# Mutations at a nanobody interface with ribosome-binding factor A

A single tyrosine stood among the leucines, small residues and charged side chains that made up the binding site on the target, ribosome-binding factor A from the Patescibacteria group. All structures and binding outcomes described here were computed, not measured.

Target sequence: MSSARDERAVSILLEQAGRYIAREAGRDTLITPTRVVVSKDRKDATIYVSVYPDAQEGHALAFLMRHKDLFRNELKKTTRLARLPYIRFELDRGERNRQHLEELTRELEATSESTEESA

Starting nanobody sequence: EVQLVESGGGLVQPGGSLTLSCAASGSINIILLSAWYRQAPGKKRELVAGIGLNGGTIYMDSVKGRFTISRDNAKNSVYLQMNSLRAEDTAVYYCAALVVTTASGAYYYWGQGTLVTVSS

Computed backbone of the complex, before any changes:
Amino acid sequence: MSSARDERAVSILLEQAGRYIAREAGRDTLITPTRVVVSKDRKDATIYVSVYPDAQEGHALAFLMRHKDLFRNELKKTTRLARLPYIRFELDRGERNRQHLEELTRELEATSESTEESA
Amino acid sequence: EVQLVESGGGLVQPGGSLTLSCAASGSINIILLSAWYRQAPGKKRELVAGIGLNGGTIYMDSVKGRFTISRDNAKNSVYLQMNSLRAEDTAVYYCAALVVTTASGAYYYWGQGTLVTVSS
């Protein structure tokens, strides 16, 4: 059952993770939350991130792991989620294989294939 | 529904400057990632620059030092300042973004493109 409540929780978690990372992380690394998976019992949520450059992935995960409890405390103050899940961060391995902006490129390439051939 | 609209393209002489703008409208909570791509005639579309919420930026090698990406969160806008323009920068420039909306989570959106022509 994919409900509007589940979609709203995913949106809130993505937005708040993005704002938190923007405030607390350094600018040498691009860390982007890309998707959230909430457990069936809604007690846990995994926030997947992409990291650029790839060499900084370990440093970025260490930052996120150190901040996960602080981030969850921020969620308590800033959201109206009735039940706040325990938070973990993981790399988005799909984004890693394609680089974090490649999905945008692929959508454009599908649209413009005829233009490319006619050149 | 989220829409991205580019502006600022045009004809410019080599060595000149242009600022591209991309404004996002609709039910936007936050833009997590913004980027500029370009596509020259007969070429594949390529990433030019990207900017994330944490202030991180990326640039393709050929534009480093000449182009600057920036964002204005209050206006839901992203900019590309292009200086020292060269003929090879001639392309259609596309804005792209990963946007969190109020209703449905995050999606990738694209603008229609704006043409930049660099010629003497």

Residues were numbered sequentially along each chain, not by an antibody scheme. In the starting model, the binder's three variable loops, CDR1 to CDR3, met the target's first helix between Ser11 and Ala22, the segment from Thr29 to Pro33, and the tyrosine, Tyr52. The binder's framework lay against a later target helix carrying Leu101, Leu104 and Leu108. Each variant was compared with the working design, meaning the best sequence up to that point.

Variant 1. Leu53Glu put a negative charge in the binder's CDR2, where leucine had rested against target Gly18 and Ala22. The variant came out far behind in the prediction, and no reliable binding pose was obtained. Glycine and alanine form a shallow, nonpolar patch on a helix, which probably offered a carboxylate little in return for the water it would have to shed.

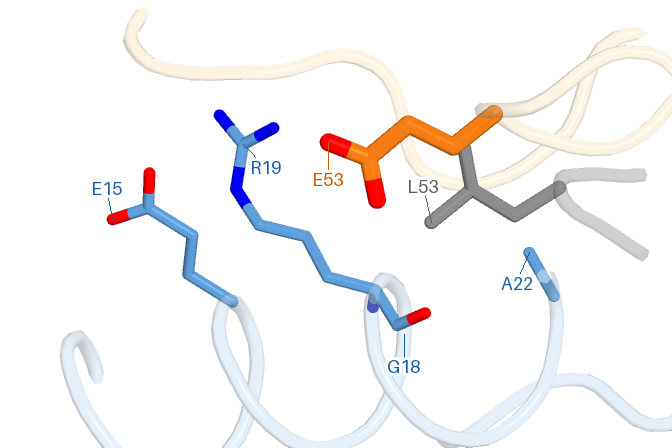
Leu53Glu near target Gly18, Arg19 and Ala22, with the old side chain in gray, the new one in orange and target residues in blue. In every panel, a dashed line is a polar contact in that particular model; the discussion ignores those that don't recur across predictions.

Variant 2. Ala96Phe enlarged a residue at the base of the binder's CDR3 that had made no consistent contact with the target. The mutation was disfavored by the calculation, and the binder's placement became uncertain. No lost contact explained this, although a phenyl ring may have been hard to fit where only a methyl group had been.

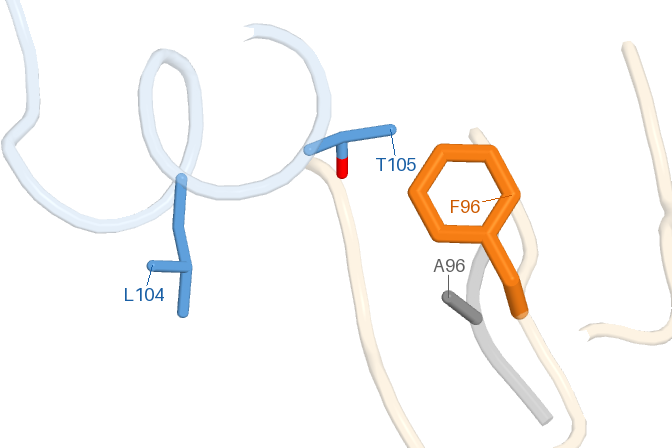
Ala96Phe shown with target Leu104 and Thr105.

Variant 3. Tyr108Thr replaced an aromatic CDR3 residue that had only grazed target His100. This variant was predicted to bind far worse and had no well-defined pose. So light a contact hardly accounted for the size of the loss, and the ring may also have helped support the binder's own loop.

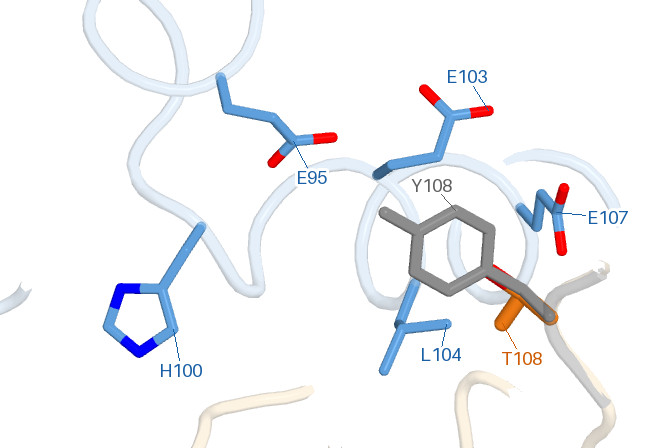
Tyr108Thr laid onto the working design's pose, with target His100, Glu103 and Leu104.

Variant 4. Asn54Asp exchanged an amide for a carboxylate in CDR2, where asparagine had touched target Ala22 and formed a hydrogen bond to the backbone of target Thr29. The variant ranked worse, and its contacts could not be assigned with confidence. Aspartate has nearly the same shape as asparagine, so the added charge or the loss of the side chain's hydrogen-bond donor was the likely cause.

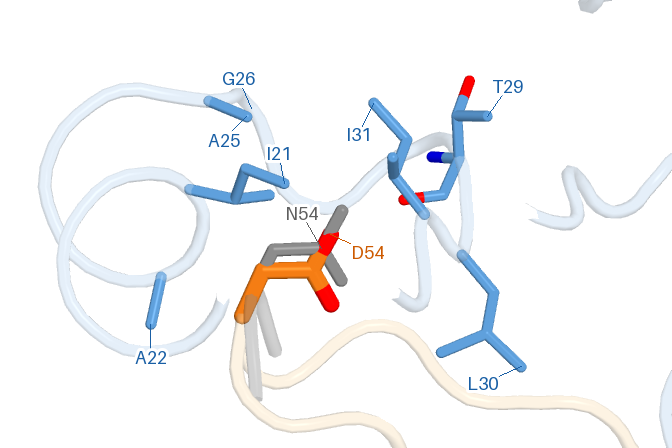
Asn54Asp overlaid on the working design's pose, near target Ala22, Gly26 and Thr29.

Variant 5. Asn29Tyr altered a CDR1 residue that had both leaned on target Glu15 and hydrogen-bonded to it. The change was computed to be unfavorable, and no dependable model of the complex emerged. Tyrosine can also donate a hydrogen bond, but its hydroxyl sits much farther from the backbone and may have overshot the glutamate.

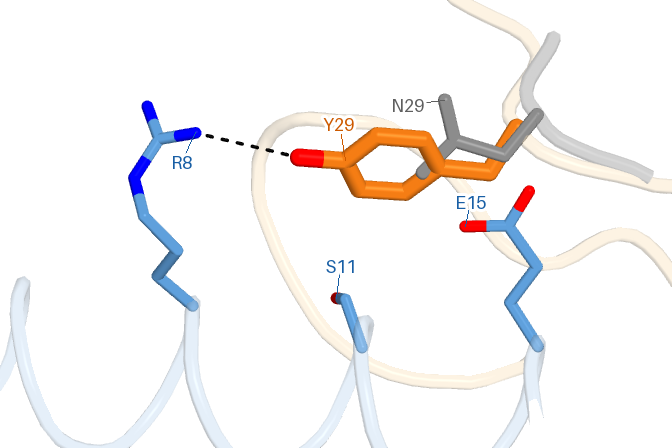
Asn29Tyr beside target Arg8, Ser11 and Glu15.

Variant 6. Ser104Leu placed a larger, hydrophobic side chain in CDR3, where serine had brushed target Ser11. The calculation strongly disfavored it and left the pose unresolved. This end of the target helix, with Glu7 and Arg8, is polar and may have suited leucine poorly, though a change in the loop's shape was also possible.

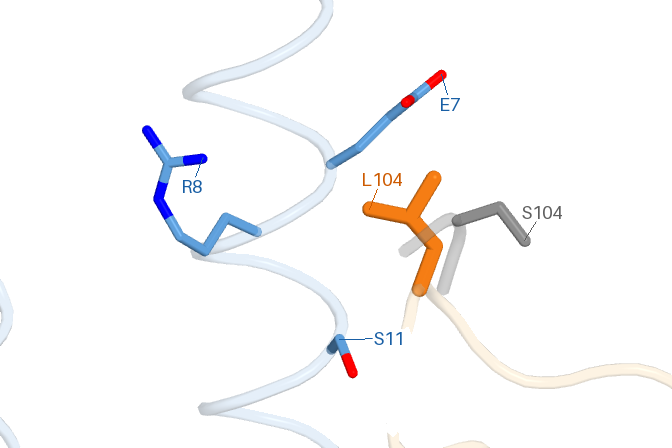
Ser104Leu with target Glu7, Arg8 and Ser11.

Variant 7. Val100Glu introduced a charge at a CDR3 position that had sat against target Ser11 and Leu14. The variant ranked far worse, with no trustworthy placement on the target. Valine's compact, branched side chain probably covered the target leucine in a way that a flexible, strongly hydrated glutamate could not.

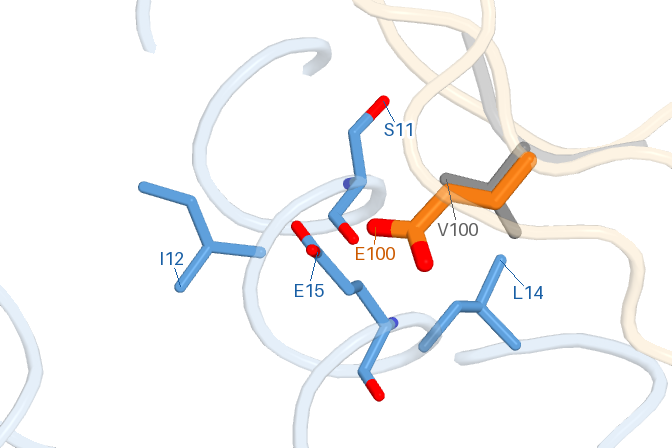
Val100Glu superimposed on the working design's pose, with target Ser11, Leu14 and Glu15.

Variant 8. Asn54Met removed the CDR2 amide that had lain between target Ala22 and the Thr29 backbone. Binding was predicted to be much worse, and the model settled on no clear arrangement. Methionine is uncharged, so charge alone could not explain both this result and that of aspartate. The position appeared to depend on asparagine's particular length and hydrogen-bonding pattern.

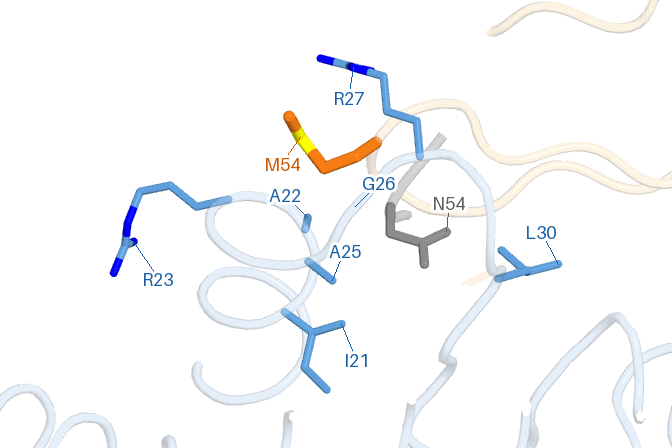
Asn54Met among target Ala22, Gly26, Arg27 and Leu30.

Variant 9. Gly52Asn added a side chain to a CDR2 glycine that had been in marginal contact with target Leu30. It came out behind the working design in the prediction and gave no reliable pose. There may have been too little room for a polar group beside the leucine, or the loop may have needed glycine's backbone freedom.

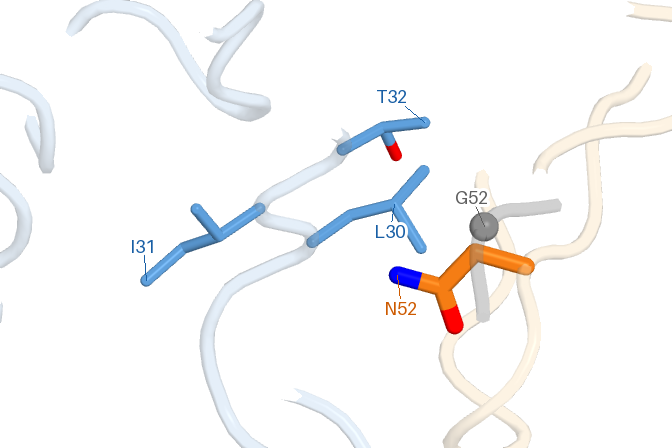
Gly52Asn next to target Leu30, Ile31 and Thr32.

Variant 10. Asn54Ser shortened the binder residue that had contacted target Ala22 and the Thr29 backbone, while keeping it neutral and polar. The mutation was computed to be unfavorable, and the geometry of the complex was uncertain. Polarity alone was apparently not enough, perhaps because a hydroxyl lacks the reach of the amide and its separate donor and acceptor groups.

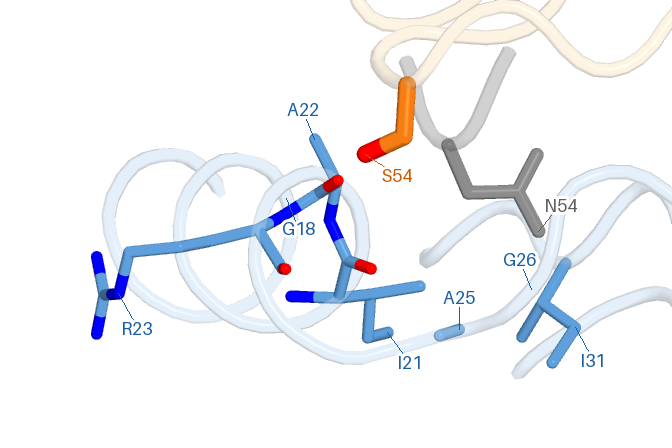
Asn54Ser laid onto the working design's pose, near target Ile21, Ala22 and Gly26.

Variant 11. Gly56Val gave a branched side chain to a CDR2 position that had only skimmed target Arg27 and Leu30. The variant came out ahead in the prediction and became the working design. Valine nestled against target Arg27, Thr29 and Leu30, the binder shifted, and the backbone of binder Asn54 gained a hydrogen bond to target Arg27. The likely benefit was that valine filled open space beside the target loop, with the new hydrogen bond possibly adding to it.

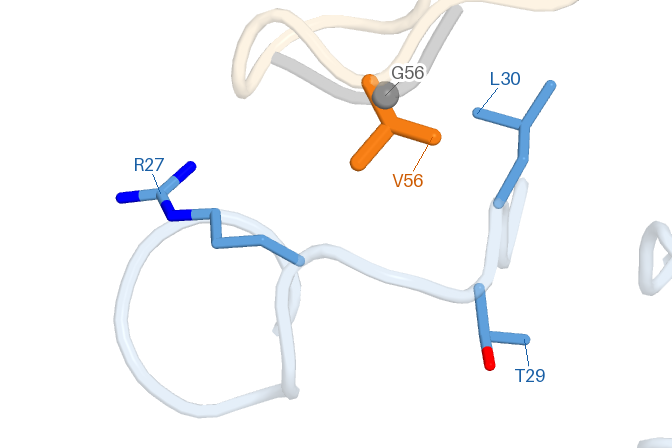
Gly56Val with target Arg27, Thr29 and Leu30, the previous binder laid onto the new pose.

Variant 12. Leu32Thr, made in the design carrying Val56, changed a CDR1 leucine that had lightly touched target Leu14, Gly18, Thr32 and Pro33. It ranked far worse and could not be placed with confidence. Although each contact had been slight, the leucine had spanned the target's helix and neighboring strand. The shorter, more polar threonine probably left that largely nonpolar space unfilled.

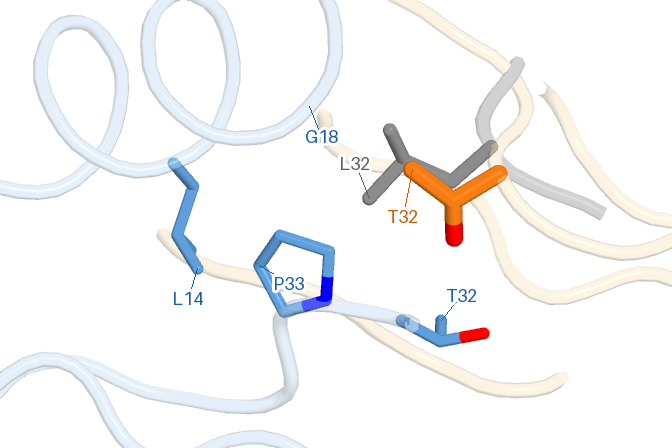
Leu32Thr amid target Leu14, Gly18, Thr32 and Pro33.

Variant 13. Leu53Tyr put an aromatic ring in place of the CDR2 leucine lying over target Gly18 and Ala22. The calculation favored the mutation, and it joined Val56 in the working design. Tyrosine kept the contact with Ala22, lay against target Arg19 and formed a hydrogen bond to it. As the pose shifted, binder Asn29 gained a hydrogen bond to target Ser11 and binder Trp110 met target Leu108, while binder Ile30 lost its contact with Arg19. Unlike glutamate at this position, tyrosine offered a broad nonpolar face as well as a polar tip, which probably let it cover the helix and engage the arginine at once.

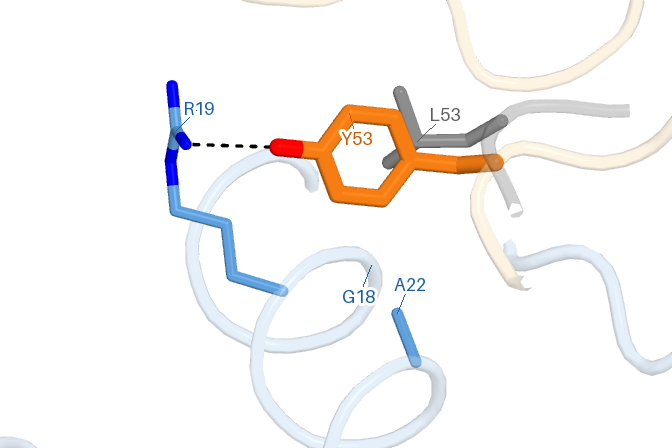
Leu53Tyr alongside target Gly18, Arg19 and Ala22.

Variant 14. Ile58Gly removed a CDR2 side chain that, in the working design, had pressed against target Tyr52 and Leu101. The variant was predicted to bind far worse. Glycine retained only a faint contact with the tyrosine and none with the leucine. Lost hydrophobic packing was the simplest explanation, and a more flexible backbone may have added to the cost.

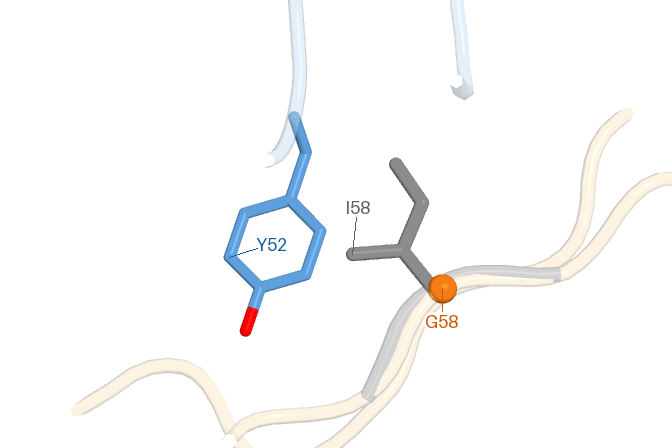
Ile58Gly with target Tyr52, the previous binder laid onto the variant's pose.

Variant 15. Leu33Tyr enlarged a CDR1 residue that had been in contact with target Leu30 and Leu101. The variant ranked better, and the mutation was carried forward with Tyr53 and Val56. Tyrosine stayed against Leu30 but no longer packed against Leu101, so the contacts did not explain the gain. The flat ring may simply have fitted better over Leu30.

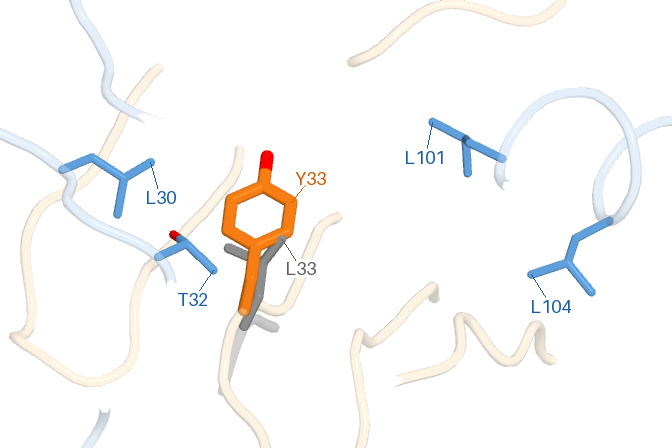
Leu33Tyr with target Leu30, Thr32, Leu101 and Leu104.

Variant 16. Gly105Val added bulk to a CDR3 glycine that had made glancing contact with target Val10 and Leu14. The change was computed to be highly unfavorable, and no convincing pose was found. Despite the hydrophobic neighbors, valine may have lacked room, or its branching may have prevented a turn that glycine allowed.

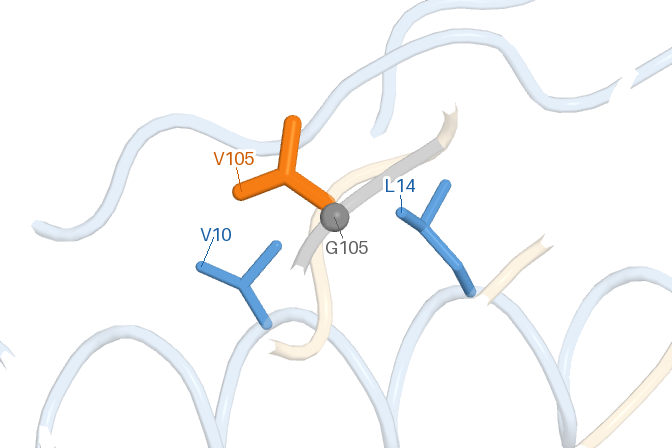
Gly105Val overlaid on the working design's pose, beside target Val10 and Leu14.

Variant 17. Asn54Tyr placed a large ring at the CDR2 position that now rested on target Ala22 and hydrogen-bonded through its own backbone to target Arg27. It came out far behind in the prediction, without a dependable pose. A backbone hydrogen bond does not require a particular side chain, so the ring more likely crowded the site or distorted the loop. This fitted the earlier variants, in which the longer methionine had cost more than aspartate or serine.

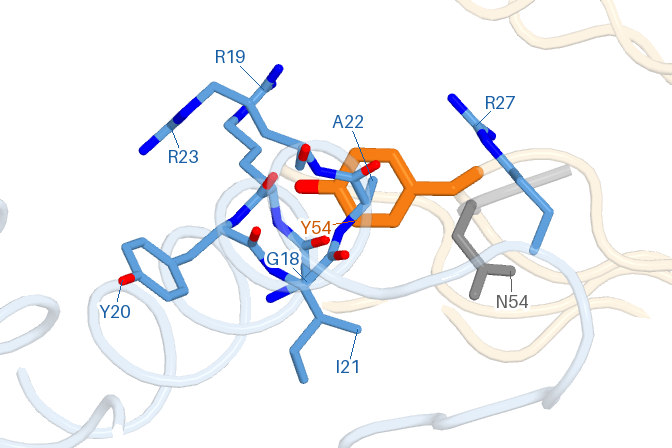
Asn54Tyr superimposed on the working design's pose, with target Arg19, Ala22, Arg23 and Arg27.

The best design of the series was Leu33Tyr + Leu53Tyr + Gly56Val. It ranked far better than the starting nanobody, and its interface was predicted with confidence.

Final sequence: EVQLVESGGGLVQPGGSLTLSCAASGSINIILYSAWYRQAPGKKRELVAGIGYNGVTIYMDSVKGRFTISRDNAKNSVYLQMNSLRAEDTAVYYCAALVVTTASGAYYYWGQGTLVTVSS

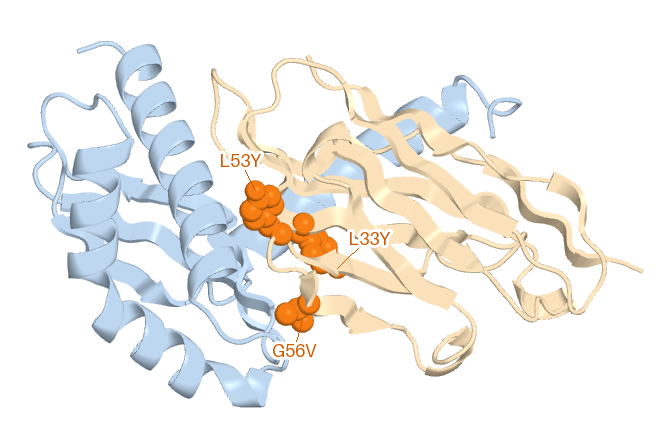
The whole final complex, with the target in pale blue, the binder in pale orange and the side chains that differ from the start as orange spheres.

Overall, the predictions favored a binder whose CDR2 fitted closely against the target's first helix and the loop after it. The preferred residues were a tyrosine at binder position 53 to meet target Arg19 and Ala22, asparagine at 54, a small branched hydrophobe at 56 against target Arg27, Thr29 and Leu30, and isoleucine at 58 against target Tyr52. In CDR1, they favored leucine at 32 near target Pro33 and tyrosine at 33 over target Leu30. In CDR3, they favored a nonpolar valine at 100 against target Ser11 and Leu14, and tyrosine at 108, which lay on target Leu101 in the final model. Binder Ile30, Leu98, Thr101 and Trp110 also made contacts there, but were not varied.

The calculations disfavored negative charge at binder positions 53, 54 and 100, smaller side chains at 32, 58 and 108, and every replacement tried for Asn54. They also disfavored the larger residues tried at binder positions 29, 52, 96, 104 and 105, so a small residue with little target contact did not necessarily mark space to be filled. Added bulk was predicted to help only around target Leu30 and its adjoining loop, and over the helix face formed by target Arg19 and Ala22.